Scientist: The target is plastocyanin from Pyrinomonas: MNFKLSLASLMLMVSMTAAAMPVQKAPRKKRRTLVANVAMTNFEFKPKELHVKAGTTVVWTDEEGTHQVTSDDGRSFSSPTLNPGQTFRHRFTKTGRYPYYCSFHGGKGGSGMSGVIIVER

The starting design is an 88-residue minibinder: MVNEVINFESDKSMEEVKKLAEEFFKSKGFKPKPDLGDNVYSDGKLTIFIYKDDDGKIDVEFEYSGDEDKLEEVLKIFDEFIELIENQ

Here is the predicted structure of the unmutated complex.
Amino acid sequence: MNFKLSLASLMLMVSMTAAAMPVQKAPRKKRRTLVANVAMTNFEFKPKELHVKAGTTVVWTDEEGTHQVTSDDGRSFSSPTLNPGQTFRHRFTKTGRYPYYCSFHGGKGGSGMSGVIIVER
Amino acid sequence: MVNEVINFESDKSMEEVKKLAEEFFKSKGFKPKPDLGDNVYSDGKLTIFIYKDDDGKIDVEFEYSGDEDKLEEVLKIFDEFIELIENQ
Repeated sequence: MNFKLSLASLMLMVSMTAAAMPVQKAPRKKRRTLVANVAMTNFEFKPKELHVKAGTTVVWTDEEGTHQVTSDDGRSFSSPTLNPGQTFRHRFTKTGRYPYYCSFHGGKGGSGMSGVIIVER
Repeated sequence: MVNEVINFESDKSMEEVKKLAEEFFKSKGFKPKPDLGDNVYSDGKLTIFIYKDDDGKIDVEFEYSGDEDKLEEVLKIFDEFIELIENQ
């Protein structure tokens, strides 16, 4: 049965008419997004080195502890403080090497809790 | 059962997108999910994430996990929000 009673919240009398569909609503900017994951647990980013294609969104997930994601250059990306269950997302559109660290447990230049995103074509 | 991730990008500021998202998604029955991070809304099956890309533009991501026959409704919400953003 293809009658949509979802706008029966509108009223019972709506479900049976052939809808006059609006012409085109295709989103002009829609795309499928590639997603890659980094886990944050016990003073580590896993994987420490992540290779992605340009256009990929990297999702950091805090699995354990209190952590933070900061790019070494101090301006490309920076998360709020993250607690278990929380995530931080950043979409990488430019090729390059993006080292980063946890401001609580690491530092620039691969010190301590640190990682790198490698963005390729 | 399908799992779909779709996204669009806006040139509007984070502040503008956040304001529109709060009004729009709340009107659609979505709730803020600060336990999942900043600027997250969900109804349990569809979750919306709003975040920056490396050009400073704002990405709006829909993550849907649910019945395939509900996907068209998800895409309609997506299109409506795009139109709202673009008509400001």

Where do they meet?

Colleague: The binder's strands and loops face target T57 and the stretch from Q86 to K94, while its first strand and second helix meet the basic segment around target R31. All structures and binding outcomes here are computed, and none comes from an assay.

Scientist: Binder E4 forms a salt bridge with target R32, and I6, also in the binder's first strand, grazes target R31. What does E4L+I6A do?

Colleague: Predicted affinity is far lower, and no reliable pose emerges. Losing the charge pair or shrinking a hydrophobic side chain could be responsible.

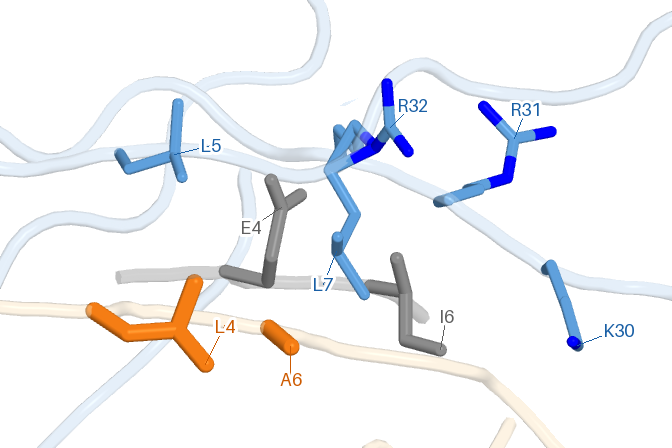
E4L+I6A near target K30, R31 and R32, with old side chains gray, new ones orange and target residues blue. Here and below, any dashes link polar atoms that lie close in one sampled model; a bond that most other predictions lack is treated as absent in the text.

Scientist: And N39P+Y51F? Binder loop residue N39 has no stable contact, while third-strand Y51 hydrogen-bonds to target T57 and lies against T57, R89 and H90.

Colleague: Predicted affinity is about the same, so neither is kept. F51 retains the packing and adds target R91, suggesting the hydroxyl is dispensable. Binder V5 gains contacts, while the loop bonds to target Q86 and T87 disappear.

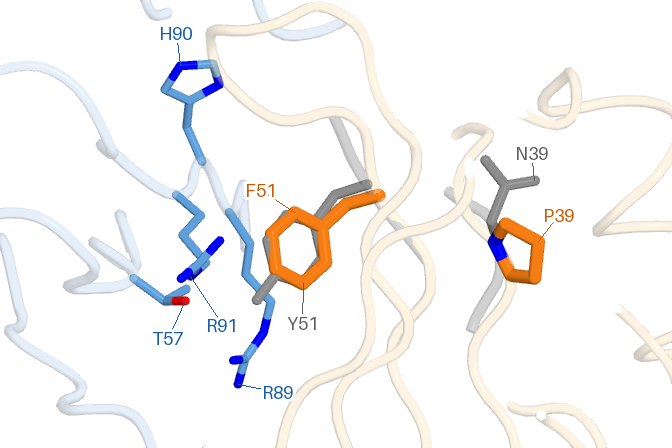
N39P+Y51F with target T57, R89, H90 and R91.

Scientist: Binder strand residues E9 and E61 form salt bridges with target R91 and R89, respectively. How about E9V+E61Q?

Colleague: That is computed to be strongly unfavorable, with no dependable pose. Removing acids facing arginines probably hurts, though their shares are unknown.

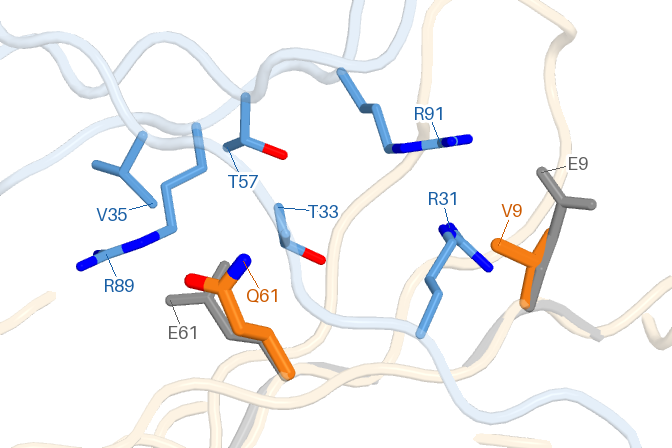
E9V+E61Q laid onto the earlier pose, near target R89 and R91.

Scientist: What about E22D+D38Q? In the binder, first-helix E22 has no lasting contact, and loop residue D38 brushes target P80.

Colleague: Predicted affinity is much higher, and this becomes the parent sequence, the basis for subsequent variants. Q38 rests against target P80, and binder N7 against target T33, though binder D53 loses its salt bridge. A longer, neutral side chain may suit proline better, but neither substitution is tested alone.

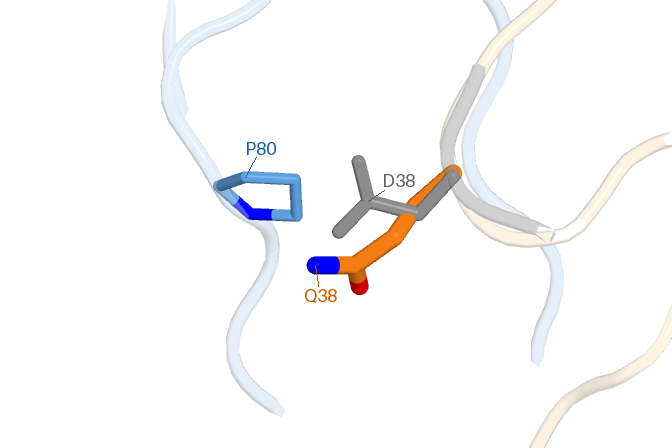
D38Q beside target P80, with the old binder laid onto the new pose.

Scientist: E86, in the binder's second helix, now only skims target K25 and R28. What happens with E86K?

Colleague: Predicted affinity falls sharply, and the pose becomes uncertain. Lysine may repel this basic segment even without close contact.

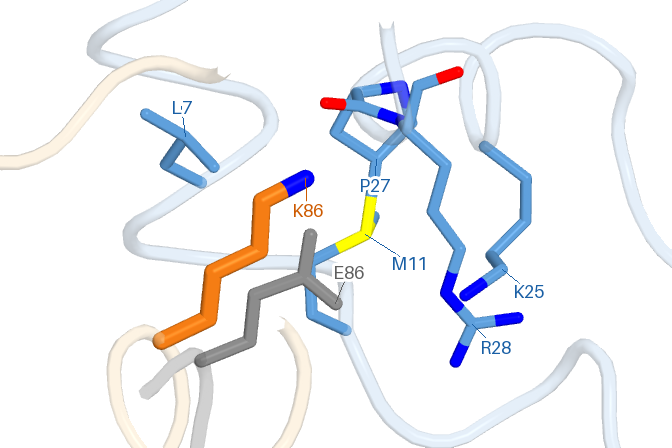
E86K laid onto the earlier pose, near target K25, P27 and R28.

Scientist: E9K+D79L+E86L replaces that same glutamate, plus the binder acids paired with target R91 and K30. The result?

Colleague: Far lower predicted affinity, with no trustworthy placement. The binder plausibly needs negative charge against this basic surface.

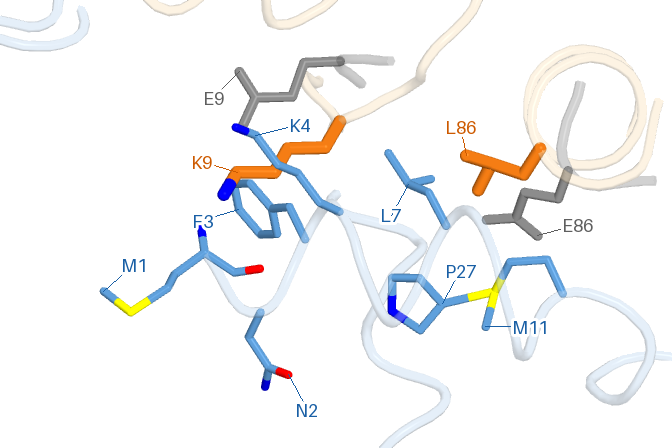
E9K and E86L laid onto the earlier pose, with target residues including K4, L7 and P27.

Scientist: Binder loop residue D54 hydrogen-bonds to target H90 and the backbones of R91, T93 and K94, and touches F92 and K94. What does D54T give?

Colleague: It is computed to be strongly favorable and joins the parent sequence. T54 keeps the bond to target H90, adds one to the R91 backbone, and nestles against T93 and K94. Threonine probably fits because its hydroxyl can donate a hydrogen bond while its methyl group packs.

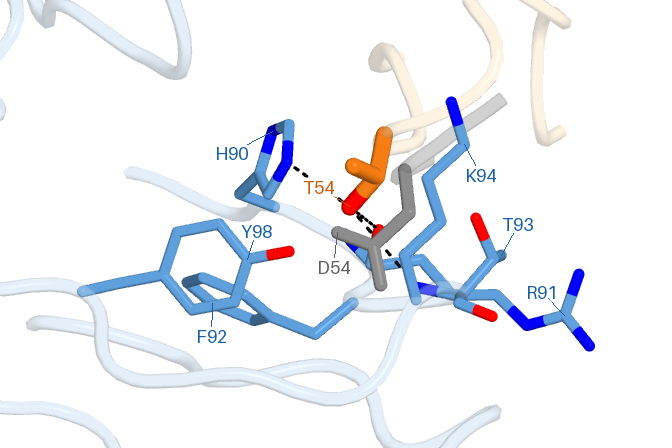
D54T among target H90 to K94 and Y98, with the old binder laid onto the new pose.

Scientist: Consider I6L+D35N+L36P. Binder I6 lightly touches target R31 and R32, binder D35 grazes target G85 and Q86, and binder L36 pairs backbones with target T87.

Colleague: Predicted affinity is much lower, and the pose moves. N35 bonds to the target T87 backbone, L6 meets target R32, and P36 meets target P80 and Q86. Proline lacks an amide hydrogen, which may explain the lost backbone pairing.

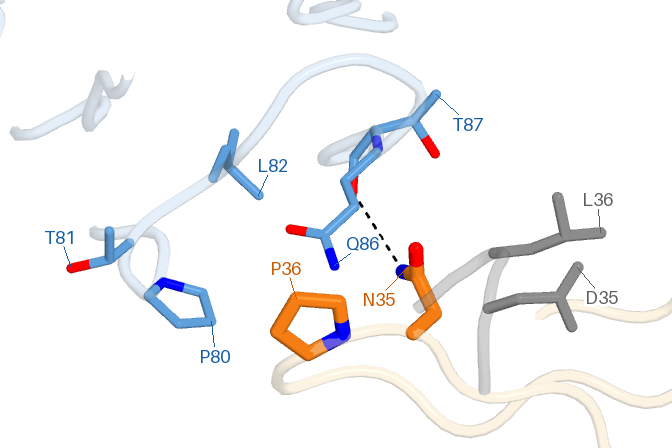
D35N and L36P near target P80, Q86 and T87, with the old binder laid onto the new pose.

Scientist: And L36P alone, at that loop contact with target T87?

Colleague: It too is computed to be strongly unfavorable, so proline suffices. The binder shifts, P36 leans on target P80 and Q86, and binder P34 loses its bond to target Q86. The new contacts apparently cannot compensate for the altered loop.

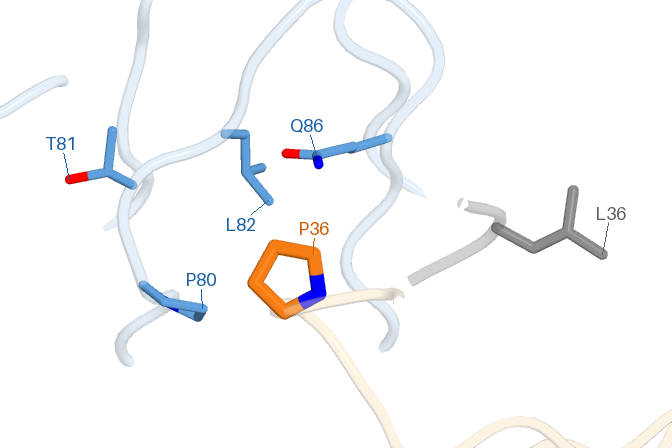
L36P near target P80, L82 and Q86, with the old binder laid onto the new pose.

Scientist: What about L36P+L75D, which also changes a binder helix residue just within reach of target K30?

Colleague: Predicted affinity is again far below that of the parent sequence. D75 stays peripheral and the same loop bonds vanish, so proline is the likely cause.

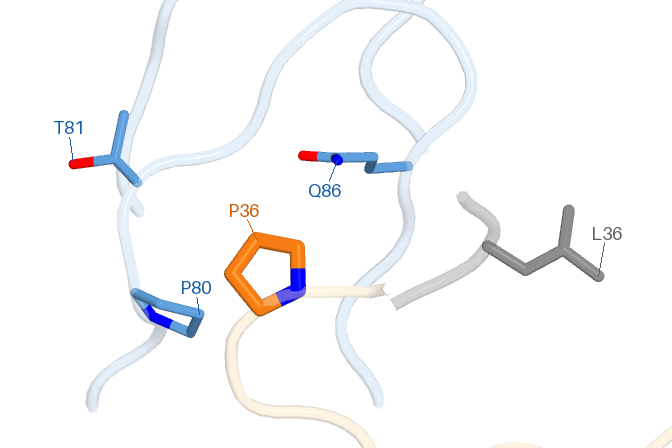
L36P beside target P80, T81 and Q86, with the old binder laid onto the new pose.

Scientist: How does L36I fare at that contact with target T87?

Colleague: Predicted affinity is essentially unchanged, so the parent sequence stays. I36 preserves the backbone pairing, suggesting that leucine's exact shape matters little.

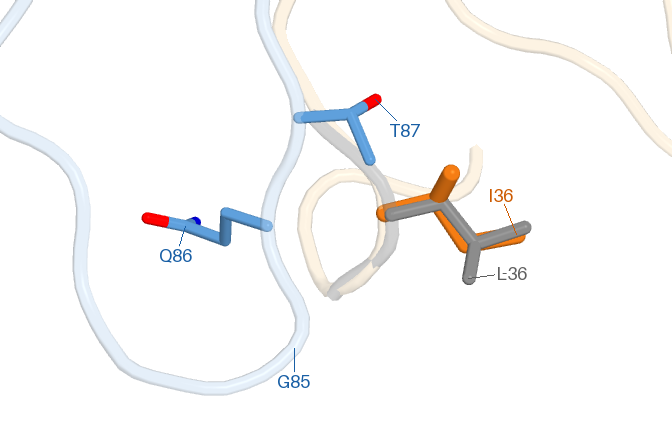
L36I near target G85, Q86 and T87, with the old binder laid onto the new pose.

Scientist: Binder D59, in the fourth strand, forms salt bridges with target R31 and R91, while binder I6 brushes target R31 and R32. What of I6L+D59N?

Colleague: It is computed to be about neutral and is not kept. L6 only grazes target R31, and N59 target R91, so those salt bridges seem expendable.

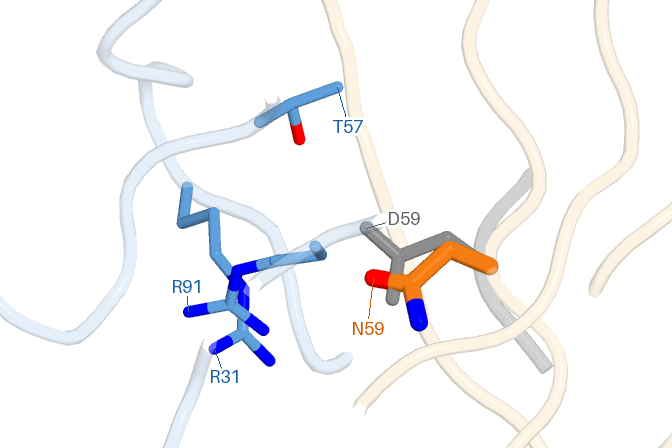
D59N with target R31, T57 and R91.

Scientist: Y51F+D59N+E61Q changes that aspartate, the tyrosine bonded to target T57, and the glutamate paired with target R89. How does it compare?

Colleague: Predicted affinity is higher, making this the parent sequence. In a shifted pose, F51 keeps its packing, N59 hydrogen-bonds to target R91, and Q61 bonds to target T57 and R89 while touching T33. Glutamine may take over the hydroxyl's role, but no single substitution can be credited.

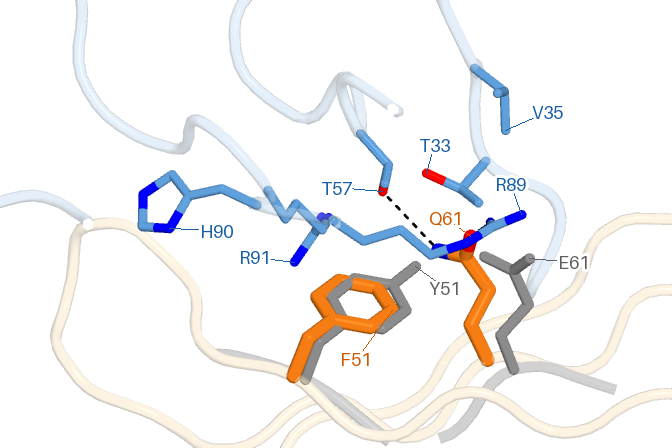
Y51F and E61Q with target T33, T57, R89 and H90.

Scientist: And F51Y+D55N? Binder F51 sits against target T57, R89 and H90; binder loop residue D55 hydrogen-bonds to target T93 and pairs with K94.

Colleague: Predicted affinity drops steeply, and the binder repositions. Y51 bonds to target T57, while N55 keeps a bond to target T93 but lacks the salt bridge. That lost charge is a plausible cause, though the hydroxyl could also matter.

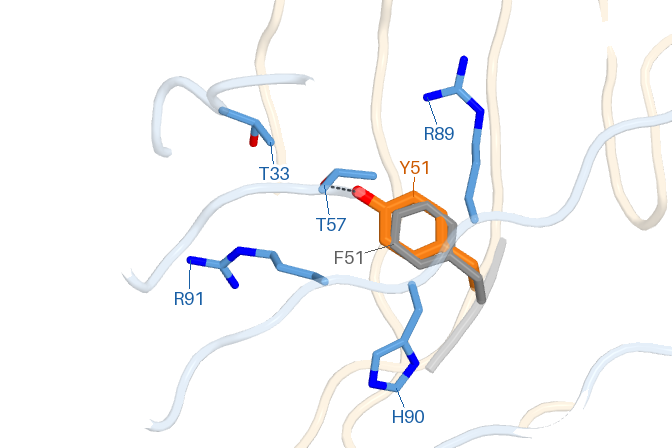
F51Y with target T57, R89, H90 and R91.

Scientist: Binder L75 now just reaches target R31. What does L75D do alone?

Colleague: Predicted affinity hardly moves, and the parent sequence keeps leucine. D75 finds no stable partner, consistent with a peripheral position.

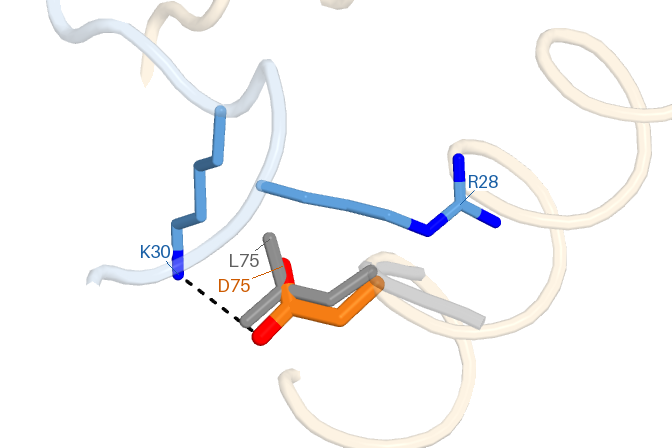
L75D with target R28 and K30.

Scientist: Binder E4 pairs with target R32, the backbone of binder P34 bonds to target Q86, and binder F49, in the third strand, rests on target R89. What does E4H+P34S+F49L bring?

Colleague: Predicted affinity is far lower, with a displaced pose. H4 hydrogen-bonds to target R32 and L49 still meets target R89, but S34 has no stable partner and binder L36 releases target T87. The lost salt bridge, loosened loop and missing ring could each contribute.

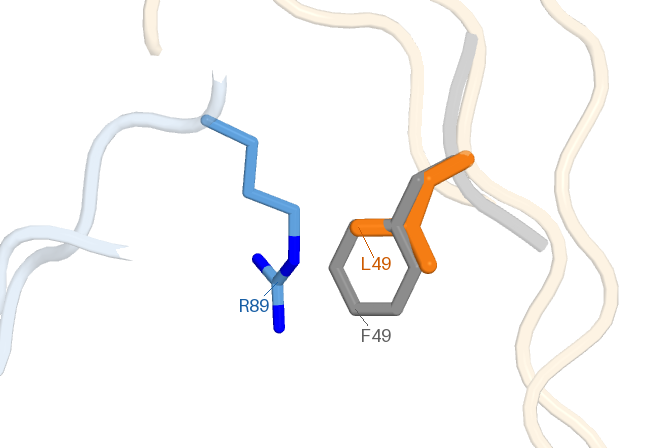
F49L beside target R89, with the old binder laid onto the new pose.

Scientist: Then D35N+L75D, combining that helix substitution with one at the binder aspartate that skims target G85 and Q86?

Colleague: The pair is computed to be unfavorable. N35 bonds to target T87, while binder P34 and L36 lose their backbone bonds. Since L75D alone is neutral, N35 probably rearranges the loop at a cost.

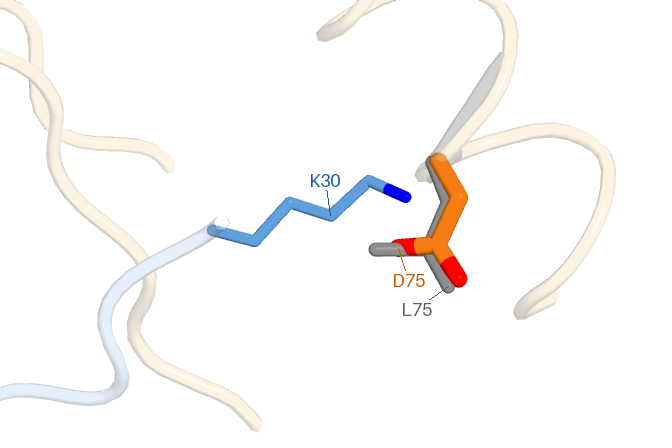
L75D with target K30, with the old binder laid onto the new pose.

Scientist: And D35S+F49Y+N59D, changing that loop aspartate, the ring against target R89 and the asparagine bonded to target R91?

Colleague: Predicted affinity is lower. S35 stays peripheral, Y49 hydrogen-bonds to target R89, and D59 forms a salt bridge with target R91. Binder K52 loses its backbone pairing with that arginine, but the contacts do not clearly explain the result.

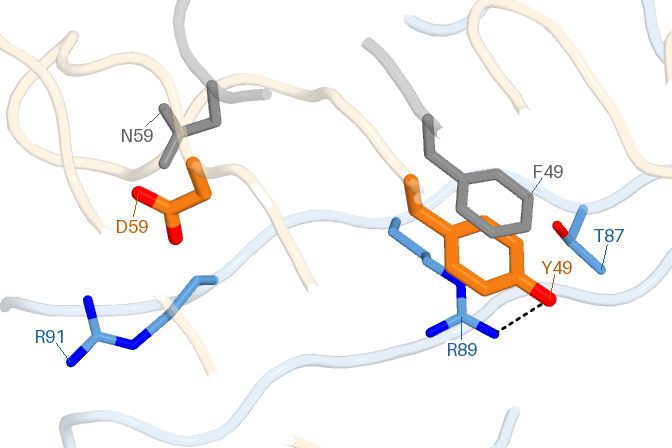
F49Y and N59D with target T87, R89 and R91.

Scientist: What about F49I+F51I, replacing the binder rings that cover target T57, R89 and H90?

Colleague: It is computed to be strongly unfavorable. Both isoleucines reach only target R89, and binder Q61 leaves target T33. Shorter, branched side chains probably cannot span this surface as flat rings do.

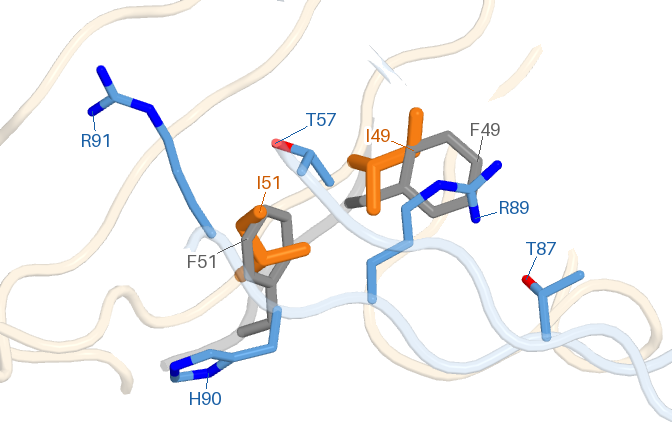
F49I+F51I with target T57, T87, R89, H90 and R91.

Scientist: Which design is best overall?

Colleague: The one carrying E22D+D38Q+Y51F+D54T+D59N+E61Q, with a confidently modelled interface and far higher predicted affinity than the start: MVNEVINFESDKSMEEVKKLADEFFKSKGFKPKPDLGQNVYSDGKLTIFIFKDTDGKINVQFEYSGDEDKLEEVLKIFDEFIELIENQ

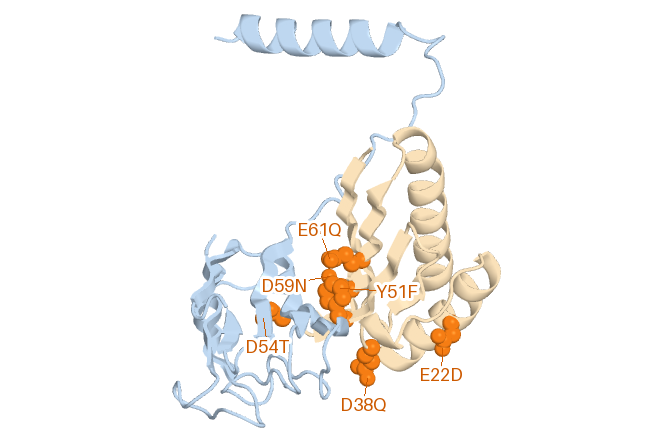
The whole final complex, with the target pale blue, the binder pale orange and side chains differing from the start as orange spheres.

Scientist: So what does this target want from a binder?

Colleague: The predictions favor backbone pairing: binder 5 and 7 with target T33 and R31, binder 36 with target T87, and binder 52 and 54 with target R91. The clearest side-chain preference is threonine over aspartate at binder 54. Combined substitutions also support phenylalanines at binder 49 and 51, neutral amides at 38, 59 and 61, and acids at 4, 9 and 55, facing target R32, R91 and K94. The predictions disfavor proline at binder 36, lysine at 86, probably asparagine at 35, and replacing both rings with isoleucine.